The target is a bacterial plasmid stabilization protein.

Target sequence: MKIVFKDTFVSRLENQIDFIAQNNPINARKFKNELFNLIKEIPFYPRKHRKSIWYDNEDIRDLIFKGYTIVYRINKTTIEIFGFVKYQQSPD

Starting minibinder sequence: MSKKLQKQLEALADELDEPLDEVVMGNDAALPDLAKAMRKVAAFLEKHAPDSEIAQDFVAGSKKYIAAGNRSGQLTNIMTLMANVGSVD

Co-folded model of the target and the binder:
């Protein structure tokens, strides 16, 4: 099972990393590396993280990391990483 | 792919780390270095792993996104390869 990143996730992650890096480039790299390591573990335990609160679908999961939610879909052969939202952010 | 070739692939993919970090942190001056490293990985994969789906996707994405000047597509392509690099066969 392979990981696929969607452009919308990558763009949002990049914006957040850029924001962190303005004050502390070391923390920005740490944020990226820690998150990437958690994502790489998903194929080993795809259903470890909770069902998404935004979707009525057992195959869509929420990974919580440092006040952010990473939303991914479990497909037959892929893990699709598509969402990056602030954990407490209102969707409206 | 042989163990020797897998180590060579991982070394080439590691060359992506520094220019990727610079671009992700907003330093677009690193984009030419990033594209250069992407082309090296793509050439290696075309030669040594032509039947790997992971390799095929990276090669196709590299050609497409570099030619289009698509910064976001390049980053997505690289992150996807790096997350799956141990599964290229």
């Amino acid at each position: 099972m392979k990981i696929v990143f969607k452009d919308t996730f990558v763009s949002r992650l990049e914006n957040q990393i850029d924001f962190i890096a303005q004050n502390n480039p070391i923390n920005a790299r740490k944020f990226k590396n820690e998150l990437f390591n958690l994502i790489k573990e998903i194929p080993f335990y795809p259903r470890k993280h909770r069902k998404s609160i935004w979707y009525d679908n057992e195959d869509i999961r929420d990974l919580i990391f440092k006040g952010y939610t990473i939303v991914y879909r479990i497909n037959k052969t892929t893990i699709e990483i598509f969402g990056f939202v602030k954990y407490q952010q209102s969707p409206d | 792919m042989s163990k020797k070739l897998q180590k060579q692939l991982e070394a080439l993919a590691d060359e992506l780390d520094e220019p990727l970090d610079e671009v992700v942190m907003g330093n677009d001056a690193a984009l030419p270095d990033l594209a250069k490293a992407m082309r090296k990985v793509a050439a290696f994969l075309e030669k040594h792993a032509p039947d790997s789906e992971i390799a095929q996707d990276f090669v196709a994405g590299s050609k497409k996104y570099i030619a289009a000047g698509n910064r976001s597509g390049q980053l997505t392509n690289i992150m996807t390869l790096m997350a799956n690099v141990g599964s290229v066969d």

All structures and binding outcomes here are computational predictions, not measurements.

The first candidate changed D to E at position 21 of the binder, and the predicted outcome was a loss of binding against the starting design. In helix 1, D21 formed salt bridges with the target's R29 and K32. The longer E21 kept both, but the binder's M82 and A83 lost their contact with target F36, which may explain the cost. The starting design remained the current lead.

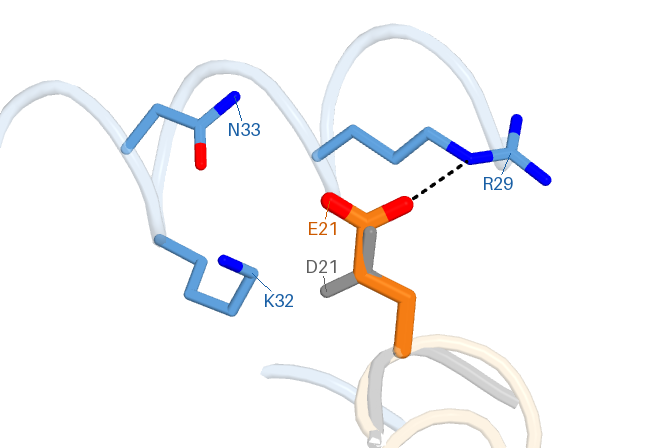
D to E at position 21, with the old side chain in gray, the new one in orange and target residues R29, K32 and N33 in blue. These views use one predicted model apiece and draw its polar contacts as dashes; the text counts only contacts that most of the models share.

Next came S to Q at position 72 with L to I at position 75: a predicted improvement on the current lead. Both original residues, in helix 4, had only grazed the target. Q72 now reached far enough to hydrogen bond with target E14, and I75 rested against the same residue. Either change could have been responsible, and both were carried forward.

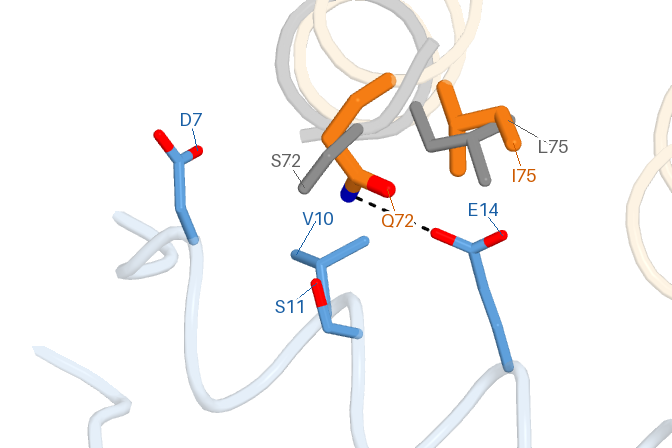
S to Q at position 72 and L to I at position 75, with target D7, V10, S11 and E14.

Computed affinity following V to L at position 24 turned out higher. This helix 1 residue already lay against target E14 and I17, and leucine extended its reach to K32. Elsewhere, binder M79 picked up target L13, while Q72 and I75 lost their new contacts with target E14. The larger hydrophobic side chain probably filled the space better, and L24 joined the current lead.

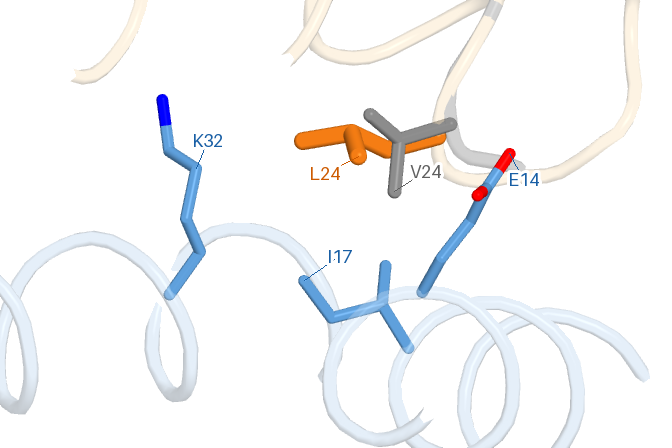
V to L at position 24, beside target E14, I17 and K32.

Changing D to Q at position 57 made little difference to predicted binding. A salt bridge from helix 3 to target K2 became a hydrogen bond, suggesting that a neutral polar partner served about as well as a charged one. The current lead kept D57.

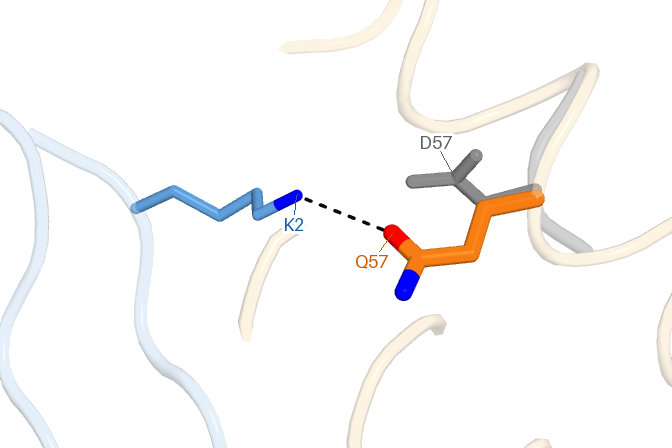
D to Q at position 57, beside target K2.

When D to L at position 17, E to D at position 18, D to L at position 21 and I to L at position 75 were introduced together, the modelled complex was far weaker. Binder D18 gained a salt bridge to target R29, but L21 could only lie against R29 and K32, without pairing with their charges. Binder M82 and A83 also came away from target F36. Losing the acid at position 21 was a plausible cause, though it was not tested alone. None of the changes was kept.

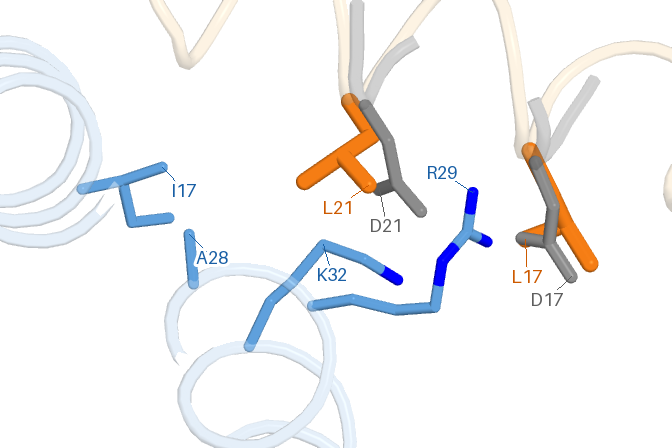
D to L at positions 21 and 17, with target I17, A28, R29 and K32.

After E to P at position 53 and M to F at position 79, the binder was expected to hold the target about as tightly as the current lead did. Proline gave up only a faint contact with target K2. In helix 4, F79 met the same hydrophobic target residues as methionine had: F5, V10, L13 and F36. That patch seemed to accept a ring without rewarding it, and the current lead stood.

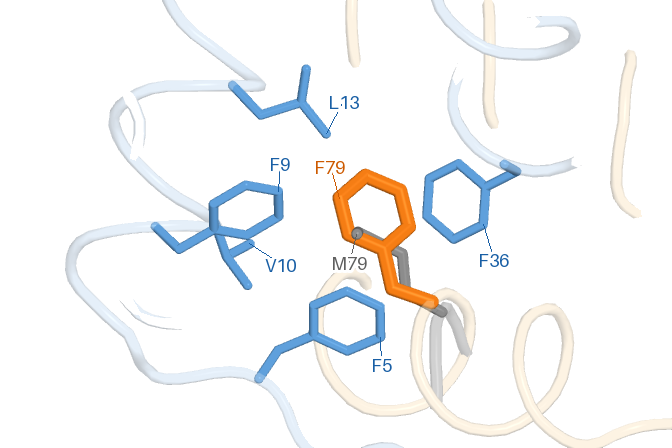
M to F at position 79, among target F5, F9, V10, L13 and F36.

For E to Q at position 18, the predicted outcome against the current lead was a wash. E18, in helix 1, had no lasting contact with the target, whereas Q18 hydrogen bonded to its R29. Surface hydrogen bonds compete with water, which may be why this one added so little. The change was dropped.

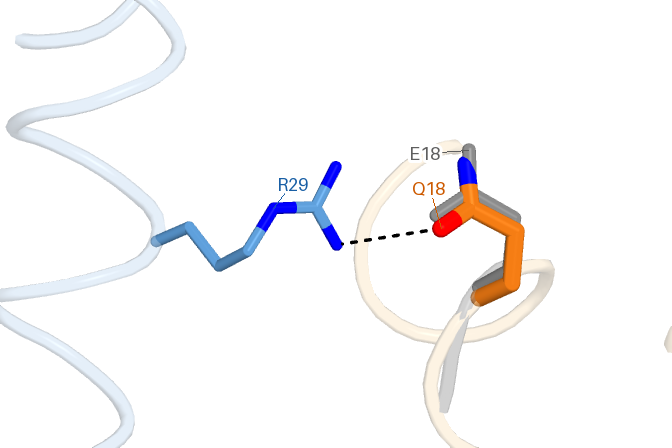
E to Q at position 18, near target R29.

Then came L to H at position 24: a large predicted regression. Histidine touched target E14, I17 and K32 just as leucine had. Helix 4 gained some contacts, although its M79 lost target L13. A flat, polar ring probably suited I17 and the carbon stems of the charged target residues less well than leucine, which stayed.

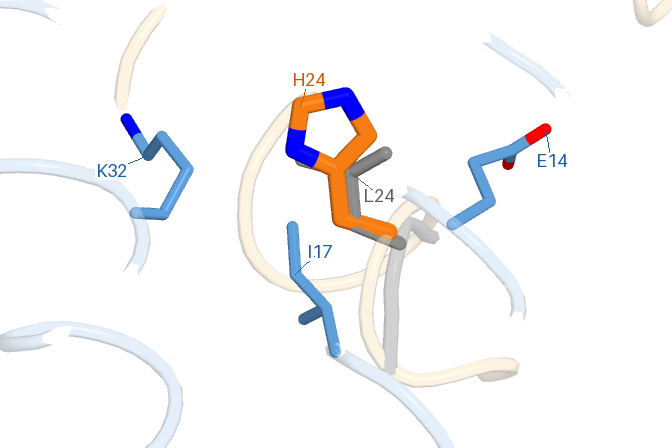
L to H at position 24, beside target E14, I17 and K32.

Following E to I at position 18, L to I at position 24, R to A at position 71 and Q to K at position 72, computed affinity came out far lower. Position 18 stayed clear of the target, and K72 found a hydrogen bond to target S11. However, A71 could not replace arginine's salt bridge to target E14, I24 fell short of target K32, and M79 lost target L13. Any of these losses could have contributed, and the candidate was set aside.

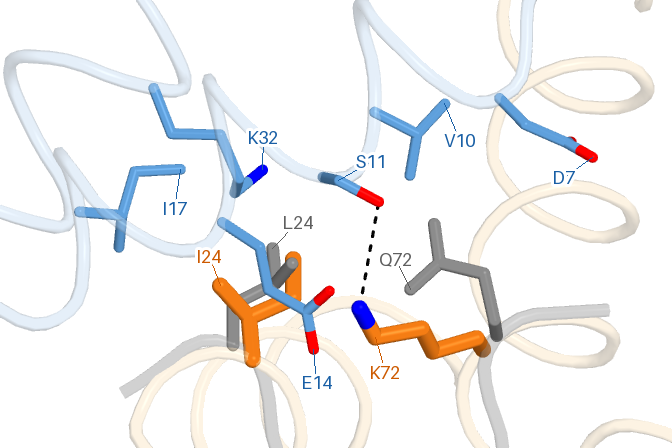
L to I at position 24 and Q to K at position 72, with target D7, V10, S11, E14, I17 and K32.

Pairing V to N at position 23 with A to Y at position 83 made predicted binding much worse. Position 23 only brushed target E14 either way. In helix 4, A83 nestled against target I3, F5 and F36. Tyrosine added target I39 and K40 and a hydrogen bond to the F36 backbone, but binder M79 lost target V10 and L13, and M82 lost F36. The bulky ring may have levered its neighbors off the surface. Neither change was adopted.

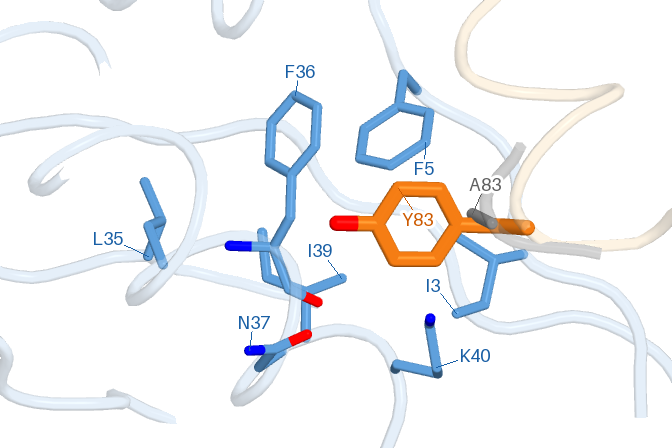
A to Y at position 83, with target residues including I3, F5, F36, I39 and K40.

When V to R at position 23 and M to E at position 25 were introduced, the modelled complex was weaker. Position 23 again hardly engaged the target. M25, in helix 1, had spread across target A21, P25 and A28, and glutamate traded the latter two for a salt bridge with target R29. The charge pair apparently did not repay the lost hydrophobic contact, and the current lead was unchanged.

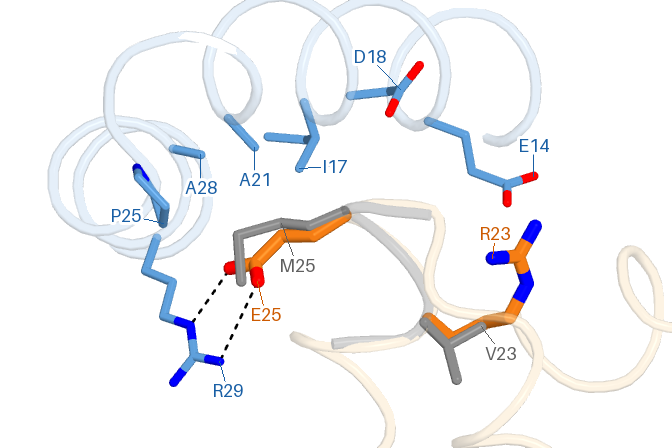
M to E at position 25 and V to R at position 23, with target residues including E14, A21, P25, A28 and R29.

After D to E at position 21, this time in a binder carrying L24, Q72 and I75, the predicted grip was about as tight as the current lead's. E21 lay against target R29 and K32 but formed a salt bridge only with K32. Unlike before, the contacts with target F36 survived, perhaps explaining the milder result. D21 was retained.

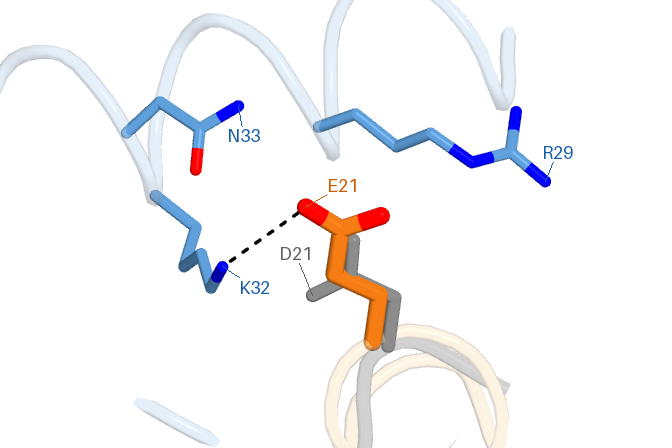
D to E at position 21, beside target R29, K32 and N33.

For M to Q at position 25, E to P at position 53, Q to R at position 72 and M to F at position 79, the computed outcome was roughly a tie. R72 formed salt bridges with target D7 and E14, while Q25 lost target A28 but hydrogen bonded to the backbone of P25. P53 and F79 behaved as before, and binder A83 slipped off target F36. Gains and losses may have cancelled, and nothing was carried forward.

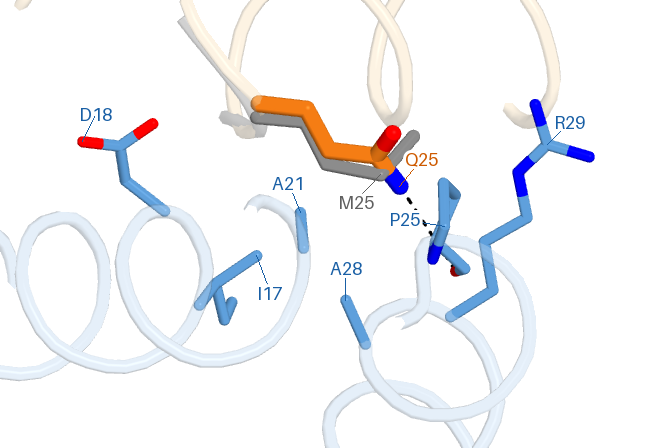
M to Q at position 25, with target I17, D18, A21, P25, A28 and R29.

Another candidate combined A to K at position 67, I to L at position 75, M to L at position 82 and S to N at position 87: a predicted improvement. Positions 67, in helix 3, and 87, in a loop, made no stable target contact before or after. L82 sat against target F36 as methionine had, and L75 eased away from target V10. Elsewhere, binder E53 gained a salt bridge to target K2, and Q72 and T76 settled against target D7 and F5, respectively. The benefit may have been indirect, and no single change could be credited. This candidate became the current lead.

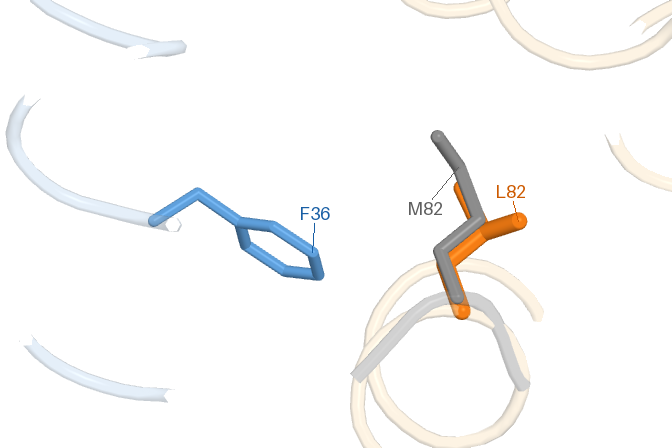
M to L at position 82, beside target F36.

Changing K to R at the binder's position 40 left predicted binding about the same. This helix 2 site kept its positive charge, and neither side chain engaged the target. Lysine stayed.

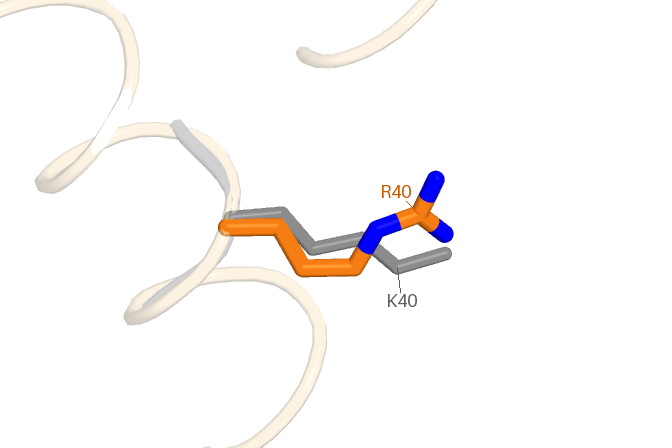
K to R at binder position 40, with no target residue near enough to draw.

When A to Q at position 35 was introduced, the modelled complex was about as tight as before. This site was also in helix 2, and even the longer glutamine found no consistent partner on the target. Alanine was kept.

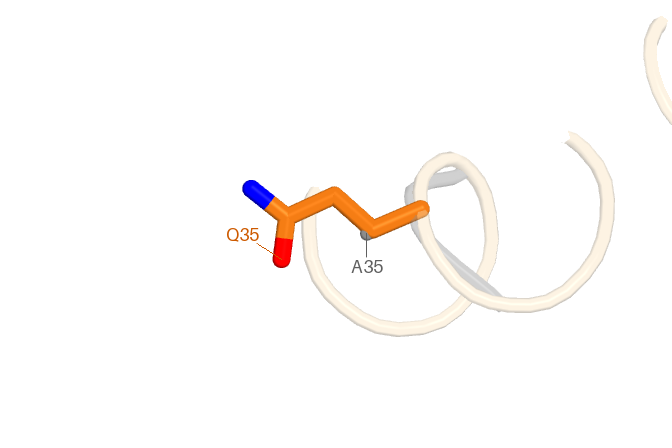
A to Q at binder position 35, with no target residue in range to show.

The best design overall carried V to L at position 24, A to K at position 67, S to Q at position 72, M to L at position 82 and S to N at position 87, with position 75 back at its original leucine. It was predicted to bind far better than the starting design, through a confidently modelled interface.

Final sequence: MSKKLQKQLEALADELDEPLDEVLMGNDAALPDLAKAMRKVAAFLEKHAPDSEIAQDFVAGSKKYIKAGNRQGQLTNIMTLLANVGNVD

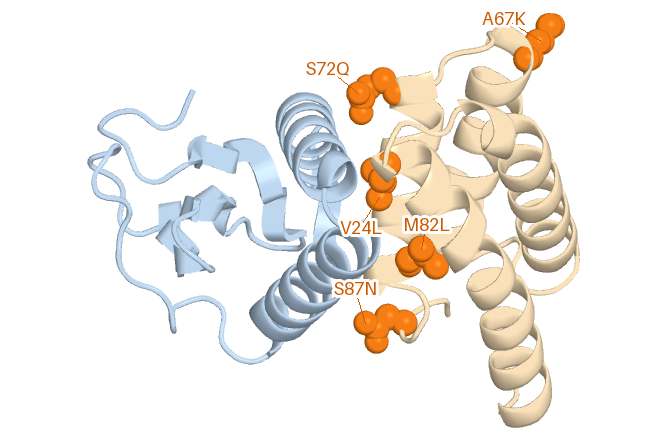
The final complex, with the target in pale blue, the binder in pale orange and side chains that differ from the start as orange spheres.

Against this target, the predictions favor hydrophobic contact from two binder helices. On helix 1, that means leucine at position 24, against target E14, I17 and K32, and methionine at 25, across target A21, P25 and A28. On helix 4, T76, a large nonpolar residue at 79, L82 and a small A83 cover the target patch of I3, F5, V10, L13 and F36.

Around that core, the favored design matches charges: acids at binder positions 21 and 22 face target K32 and R29, R71 faces target E14, and the more tolerant positions 53 and 57 face target K2. Binder T76 hydrogen bonds to target D7, while T80 and N84 do so with the target backbone at F5 and I3.

The predictions argue most directly against histidine at position 24. From combined changes, they also caution against bulk at 83, an acid at 25, and removing the charge at 21 or 71. An added polar contact was seldom enough to improve predicted binding, especially when hydrophobic contact was lost along the way.